Reshaping a nanobody against a Bacteroidota acylphosphatase

The surface this nanobody covers on a Bacteroidota acylphosphatase is built from two helical stretches and nearby loops, with greasy side chains lying among polar and charged ones. All structures and binding effects here are computed rather than measured, and could be mistaken.

Target sequence: MKTVRLIIKGKVQGVFYRATAKDVADLTGVKGWVKNLPDNNVEITATATEETLQKFINWCKQGPPKARVDDVIVEELDLEEFNGFRIIR

Starting nanobody: EVQLVESGGGLVQPGGSLRLSCAASGFTITKYYMAWFRQAPGKEREGVSGILAAIDTAYYADSVKGRFTISSDNAKNTVYLQMNSLRPEDTAVYYCARNARFSTLELIPSNFDYWGKGTLVTVSS

Structure prediction before any mutation:
């Protein structure tokens, strides 16, 4: 189990990125949260096995159809546990 | 232009196998929930199988579990349906479809925004 911080850069707000990320997280068992940042990027904190995190990060690089993902910055954090995956407003 | 082109249908005896292909163009399949539906004469269109290729996650209707396998070749932008142990009740026109929404893996036709023209599968003794 690992915890990572993801910064999703690009045209990623107003395109259902947060809602779709939650759906993918729930389907794969990723725990954590997603929020919009003031700089128009999206931030995710995600806890899962390494294998599951790699699948989730691969999706994050794609994004929903209307998103343009320019970069995904990954930073490993100290392990943190969460109840489910939720959207922070 | 978005297109979905199905191929691989045909006539097969019960217990036989067929592999269907769905070649997609005008979009990247890894951004969508891709699915196979089927419609037998006189029946409603029903979901068969779906795949989220970006995370390699598949869904199957109970009637086909253990017999059918959905897969994708992301480099060819193509989705496949391997159909084994075919039965007469599998006779239908099979449609490939895409869905931009991931709120459910349920195969609800109204959630799919583009459809192929279909390929006929006939299973007859």
């Amino acid at each position: 189990m690992k915890t990572v911080r993801l910064i999703i850069k690009g045209k990623v707000q107003g395109v259902f990125y947060r809602a779709t990320a939650k759906d993918v997280a729930d389907l794969t068992g990723v725990k954590g949260w997603v929020k919009n940042l003031p700089d128009n990027n999206v931030e995710i904190t995600a806890t899962a096995t390494e294998e599951t995190l790699q699948k989730f990060i691969n999706w994050c690089k794609q994004g929903p159809p209307k998103a343009r993902v320019d970069d995904v910055i990954v930073e490993e954090l100290d392990l943190e546990e969460f109840n489910g995956f939720r959207i922070i407003r | 232009e978005v297109q979905l082109v199905e191929s691989g249908g045909g006539l097969v005896q019960p217990g036989g196998s067929l592999r269907l292909s769905c070649a997609a163009s005008g979009f990247t399949i890894t951004k969508y929930y891709m699915a196979w539906f089927r419609q037998a004469p006189g029946k409603e269109r029903e979901g068969v199988s779906g795949i989220l290729a970006a995370i390699d996650t598949a869904y199957y209707a109970d009637s086909v579990k253990g017999r059918f396998t959905i897969s994708s070749d992301n480099a060819k932008n193509t989705v496949y349906l391997q159909m084994n142990s075919l039965r007469p009740e599998d006779t239908a026109v099979y449609y490939c479809a895409r869905n931009a929404r991931f709120s459910t893996l349920e195969l609800i036709p109204s959630n799919f925004d583009y459809w192929g023209k279909g390929t006929l599968v006939t299973v007859s003794s």

Numbering is sequential along each chain, not an antibody scheme, and residues are the nanobody's unless called the target's. In the first binding loop, CDR1, T30 hydrogen-bonds to target Q62, K31 to the backbone of target Q62, P64 and A67, and Y32 rests on target P65. CDR2 and CDR3 meet the helices. Each round starts from the best design so far, the parent sequence.

Assume A54->P and F102->I are introduced. Is binding predicted to drop? No, it's predicted to rise, and both carry forward. In CDR2, P54 keeps alanine's contact with target W59 and adds target Q62. In CDR3, I102 keeps target T20 and adds target V24, while I55 gains target T28. The nonpolar fit seems closer, though neither change can be credited alone.

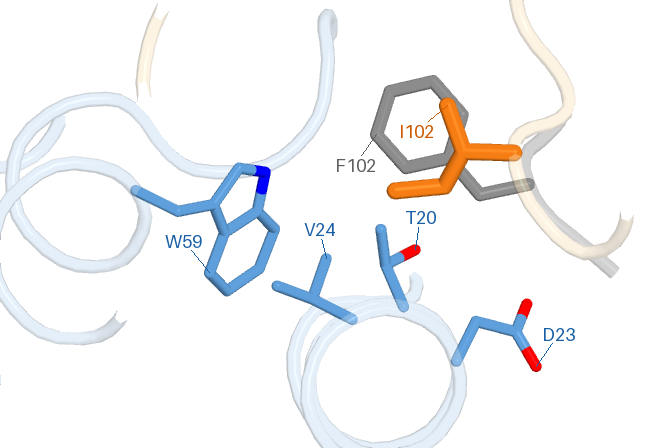
F102->I beside target T20, D23, V24 and W59, with the old side chain gray, the new one orange and target residues blue. Each close-up shows one of several predicted models, with close polar atoms joined by dashes; the discussion ignores those that don't recur across predictions.

Are T30->R, P54->A, I55->L and S103->A together beneficial, detrimental or neutral? Strongly detrimental, by prediction. They replace the threonine bonded to target Q62 and undo the new proline, but the variant has no dependable placement to show what matters.

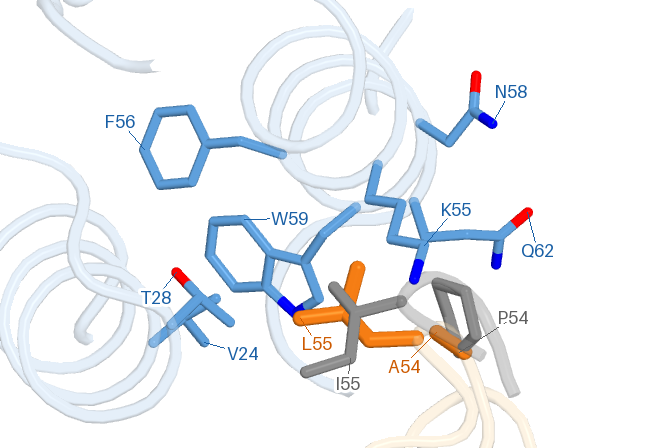
I55->L and P54->A near target V24, T28, K55, W59 and Q62.

Would swapping the parent sequence for the R101->P and I102->P variant improve predicted binding? No, it's a large setback. The nanobody shifts: position 101, previously without a stable partner, meets target P65, and 102 leaves target T20 and V24 for F16. CDR2 gains contacts, but CDR1 loses hydrogen bonds to target Q62 and A67, apparently a poor trade.

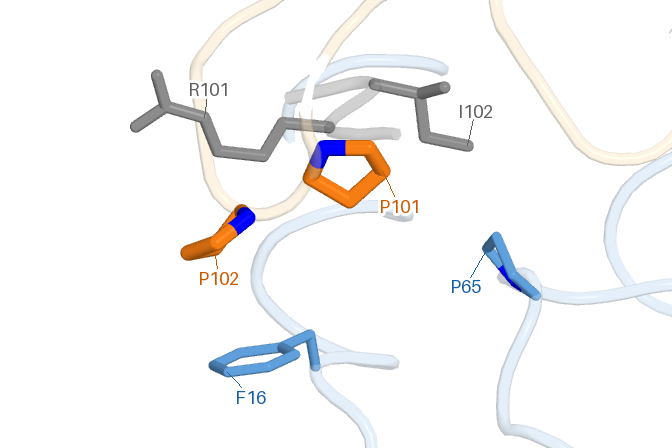
I102->P and R101->P with target F16 and P65, the old binder overlaid on the new pose.

Suppose T30->S and A100->T go in. Is binding expected to fall? Yes, steeply, and no clear binding mode remains. Serine lacks the methyl of the threonine lying against target Q62, while position 100, which grazes target P65, grows a branch. Lost packing or crowding could be responsible.

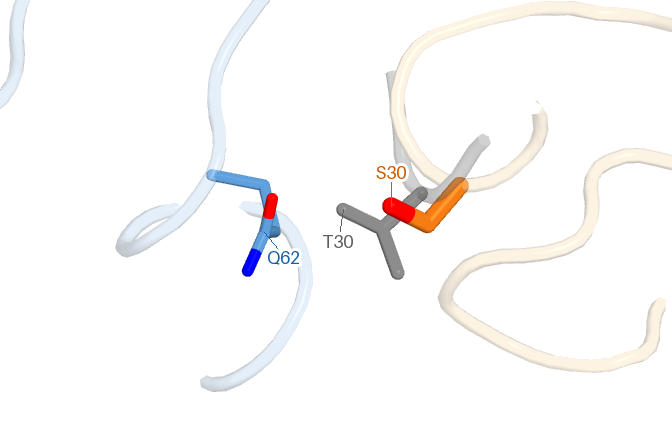
T30->S beside target Q62.

Is the pair I55->L and S103->A helpful, harmful or neutral? Predicted to be neutral, so the parent sequence stays. Leucine keeps target T28 and K55 and adds target V24. Alanine, like serine, only brushes target D23, suggesting that the hydroxyl contributes little.

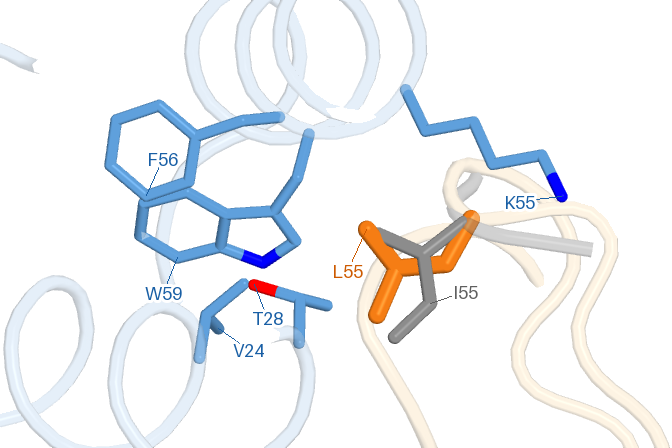
I55->L among target V24, T28, K55, F56 and W59.

Would I55->L with T57->M improve on the parent sequence? Yes, it's a predicted improvement, and both are kept. L55 adds target V24 and W59 to isoleucine's contacts, and M57 just reaches target L27 and T28, where threonine has no lasting contact. S103 settles against target D23 as L105 eases off target L27. Since leucine brings no gain in the previous round, methionine's long, greasy chain plausibly helps, though it is never tested alone.

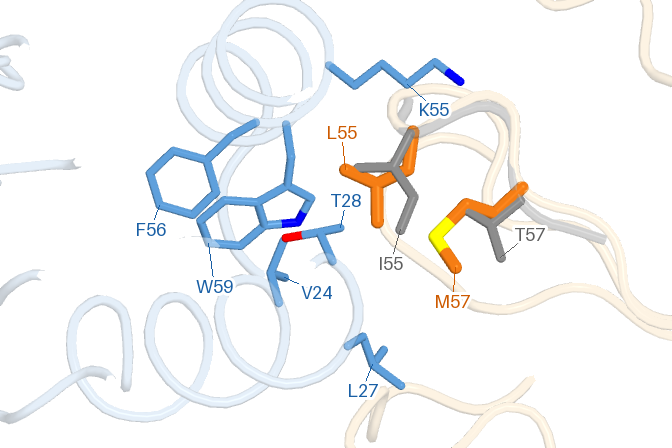
I55->L and T57->M with target V24, L27, T28, K55 and W59.

If T30->N and L105->F are introduced, does predicted binding drop? Yes, it does. F105 sits more fully on target L27 than leucine, but N30 loses the hydrogen bond and most of the contact with target Q62. That loss may outweigh the added packing.

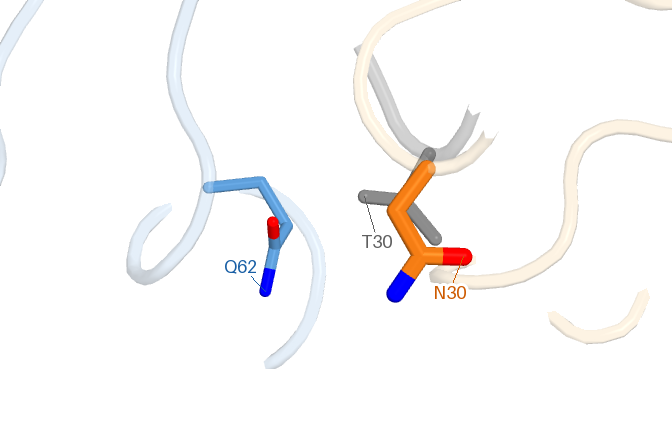
T30->N next to target Q62.

Which word fits K31->P, Y32->D, L55->G and T104->V: beneficial, detrimental or neutral? Detrimental, with a large predicted loss and no reliable arrangement. Proline cannot supply lysine's hydrogen bonds to the target backbone, aspartate removes the ring from target P65, and glycine strips away leucine's packing. Any of these could be costly.

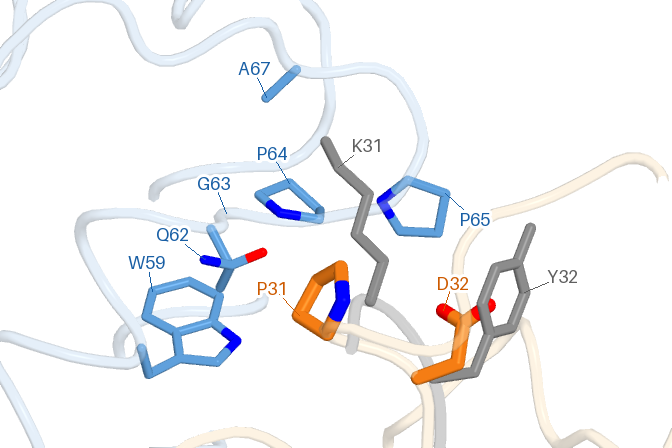
K31->P and Y32->D near target Q62, P64, P65 and A67, with the variant overlaid on the earlier pose.

Would R101->P with S103->A make a better binder? No, the prediction is a major setback, with the placement uncertain. S103 lies against target D23, but alanine there is tolerated in an earlier round. R101 has no regular partner to lose, so proline may instead be restricting the shape of CDR3.

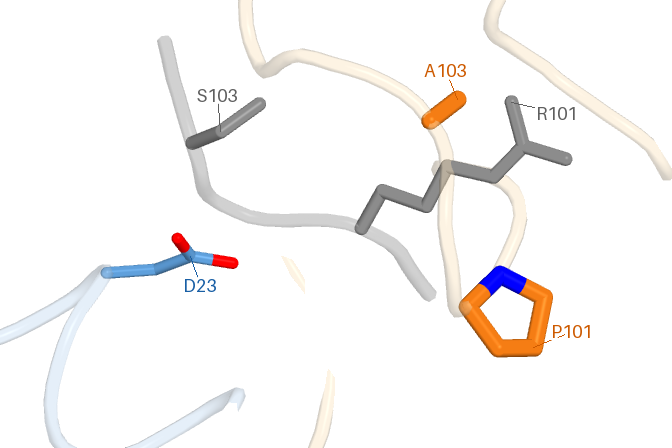
S103->A and R101->P near target D23, with the variant overlaid on the earlier pose.

Assume L55->Y and S103->Y are made. Is binding predicted to weaken? Yes, greatly, and no convincing complex forms. In the parent sequence, L55 nestles among target V24, T28, K55 and W59, and S103 sits against target D23. One or both sites may lack room for a ring.

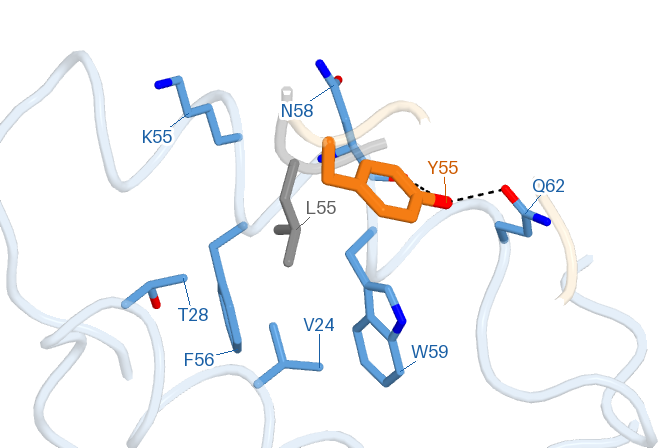
L55->Y among target V24, T28, K55, F56 and W59.

Do T30->E, Y32->N, P54->L and L55->A help, hurt or make no difference? They are predicted to hurt badly, leaving the nanobody's position unresolved. Side chains touching target Q62, P65 and W59 are replaced at once, so no single cause stands out.

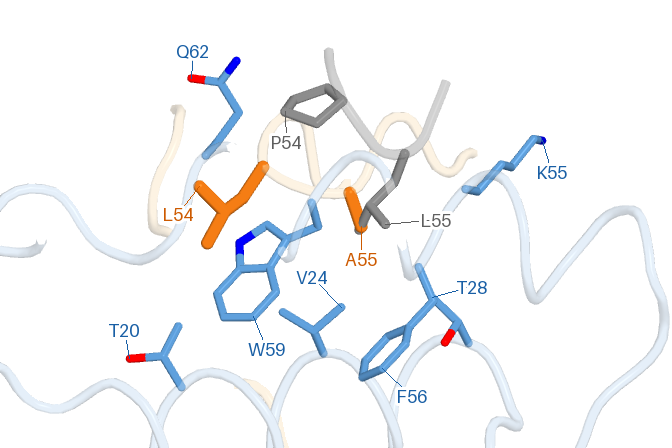
L55->A and P54->L near target V24, T28, K55, W59 and Q62.

Would moving to Y32->D, D56->N, A100->Q and L105->Y be an improvement? No, it's a severe predicted setback, without a trustworthy structure. The ring on target P65 and the negative charge beside target K55 both go, while bulkier residues replace those skimming target P65 and L27. The effects cannot be separated.

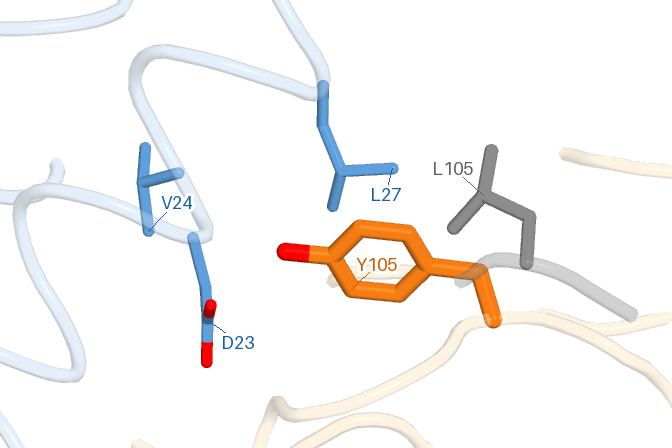
L105->Y near target D23, V24 and L27, with the variant overlaid on the earlier pose.

Suppose Y32->W, L55->V, I102->P and S103->A arrive together. Is binding expected to drop? No, it's expected to rise, and all four join the parent sequence. W32 keeps a ring on target P65, the smaller V55 gives up target V24 and W59, and A103 loosens from target D23. Position 102 moves from target T20, V24 and W59 to D23 and L27. Meanwhile, R101 forms a salt bridge with target D23, and M57 and L105 close onto target L27.

Proline may shape CDR3 to bring those opposite charges together. Yet I102->P also appears in a losing round alongside R101->P, so its value seems to depend on its neighbors.

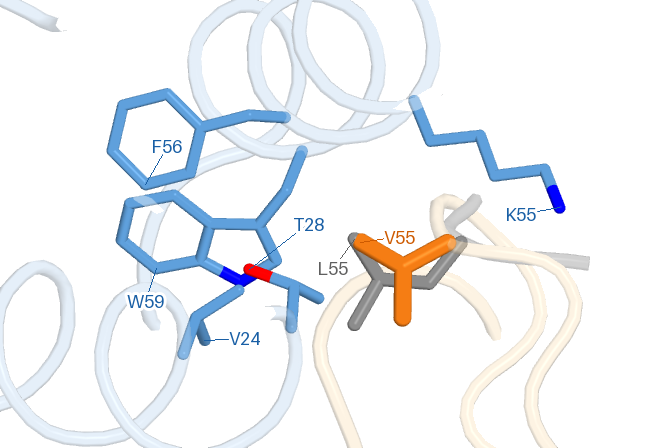
L55->V among target V24, T28, K55, F56 and W59.

Is L52->I with R101->P beneficial, detrimental or neutral? Highly detrimental in the prediction. I52 meets target V24 more firmly than leucine, and V55 gains target W59, but P101 cannot make the salt bridge to target D23, and P102 loses target L27. The extra packing apparently cannot make up for the losses in CDR3.

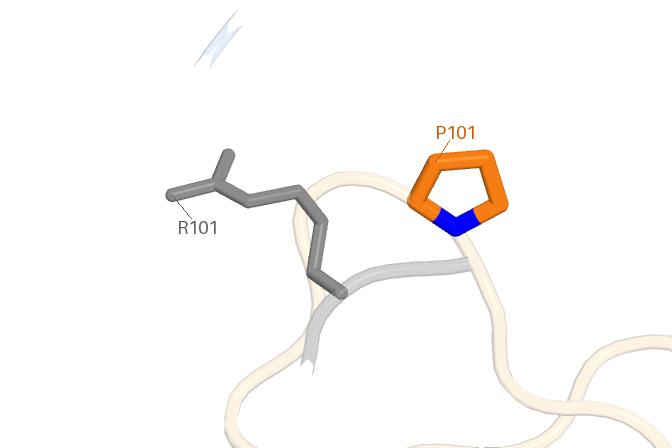
R101->P, with the old binder overlaid on the new pose and no target residue close enough to draw.

Would L52->V with L105->P beat the parent sequence? No, it's predicted to be far worse, with no settled placement. L52 only skims target V24 and L27, whereas L105 leans on target L27. Proline could remove that support or distort the loop.

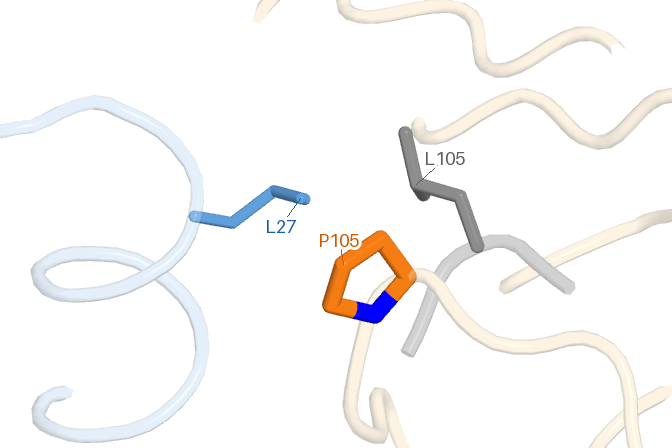
L105->P beside target L27.

With P54->I and A103->V in place, does predicted binding fall? Yes, sharply, and the complex becomes uncertain. P54 fits against target N58, W59 and Q62, while A103 lightly touches target D23 and L27. Branched side chains may be too bulky at either spot.

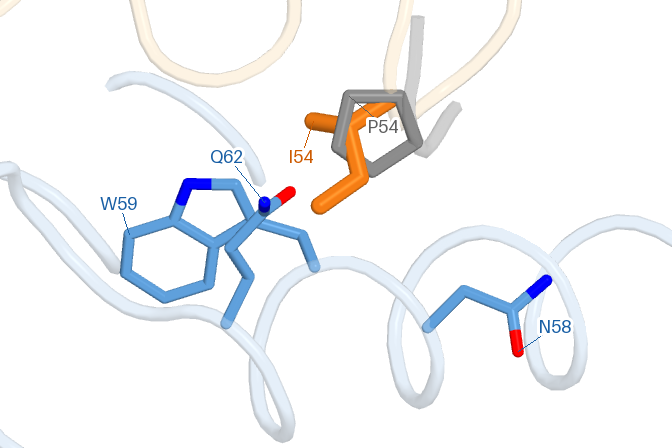
P54->I beside target N58, W59 and Q62.

Are T30->H, L52->G, D56->L and A103->I a gain, a loss or neutral? A large predicted loss, with no well-defined binding mode. Replacing the partners of target Q62 and K55 could explain it, as could crowding near target D23 or losing the side chain at 52.

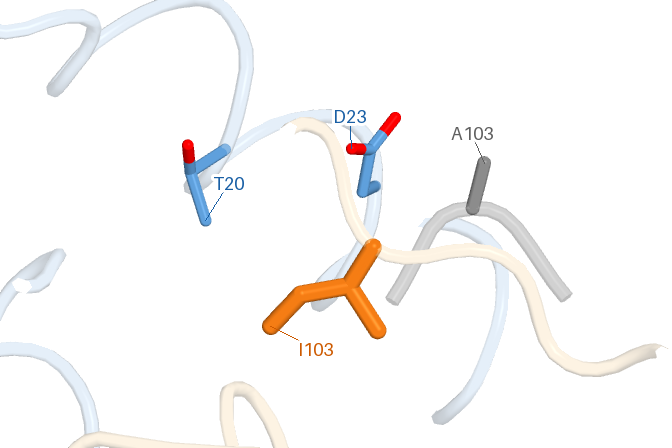
A103->I near target T20 and D23, with the variant overlaid on the earlier pose.

The best design overall carries Y32->W, A54->P, I55->V, T57->M, F102->P and S103->A. It is predicted to bind far better than the start, with a confidently modelled interface.

Final nanobody: EVQLVESGGGLVQPGGSLRLSCAASGFTITKWYMAWFRQAPGKEREGVSGILAPVDMAYYADSVKGRFTISSDNAKNTVYLQMNSLRPEDTAVYYCARNARPATLELIPSNFDYWGKGTLVTVSS

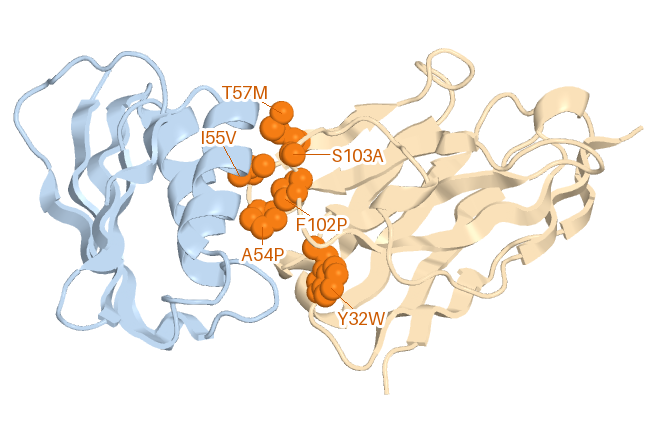
The final complex, with the target pale blue, the binder pale orange and side chains that differ from the start as orange spheres.

So what does this target want? Along the target's Q62 to A67 stretch, the predictions favor hydrogen bonds from T30 and K31, plus an aromatic ring at 32 and a small alanine at 100 against target P65. On the helices, they favor a compact proline at 54 against target W59, a medium aliphatic residue at 55 against target T28, and D56 beside target K55. Target L27 suits a nonpolar cover of M57, P102 and L105, while target D23 pairs with the positive R101, with a small residue nearby at 103.

The predictions argue against replacing T30, putting proline at 101, losing the ring at 32, adding bulk at 54 or 103, or making 55 tiny or aromatic. Every round combines changes, so these are patterns across variants rather than isolated effects.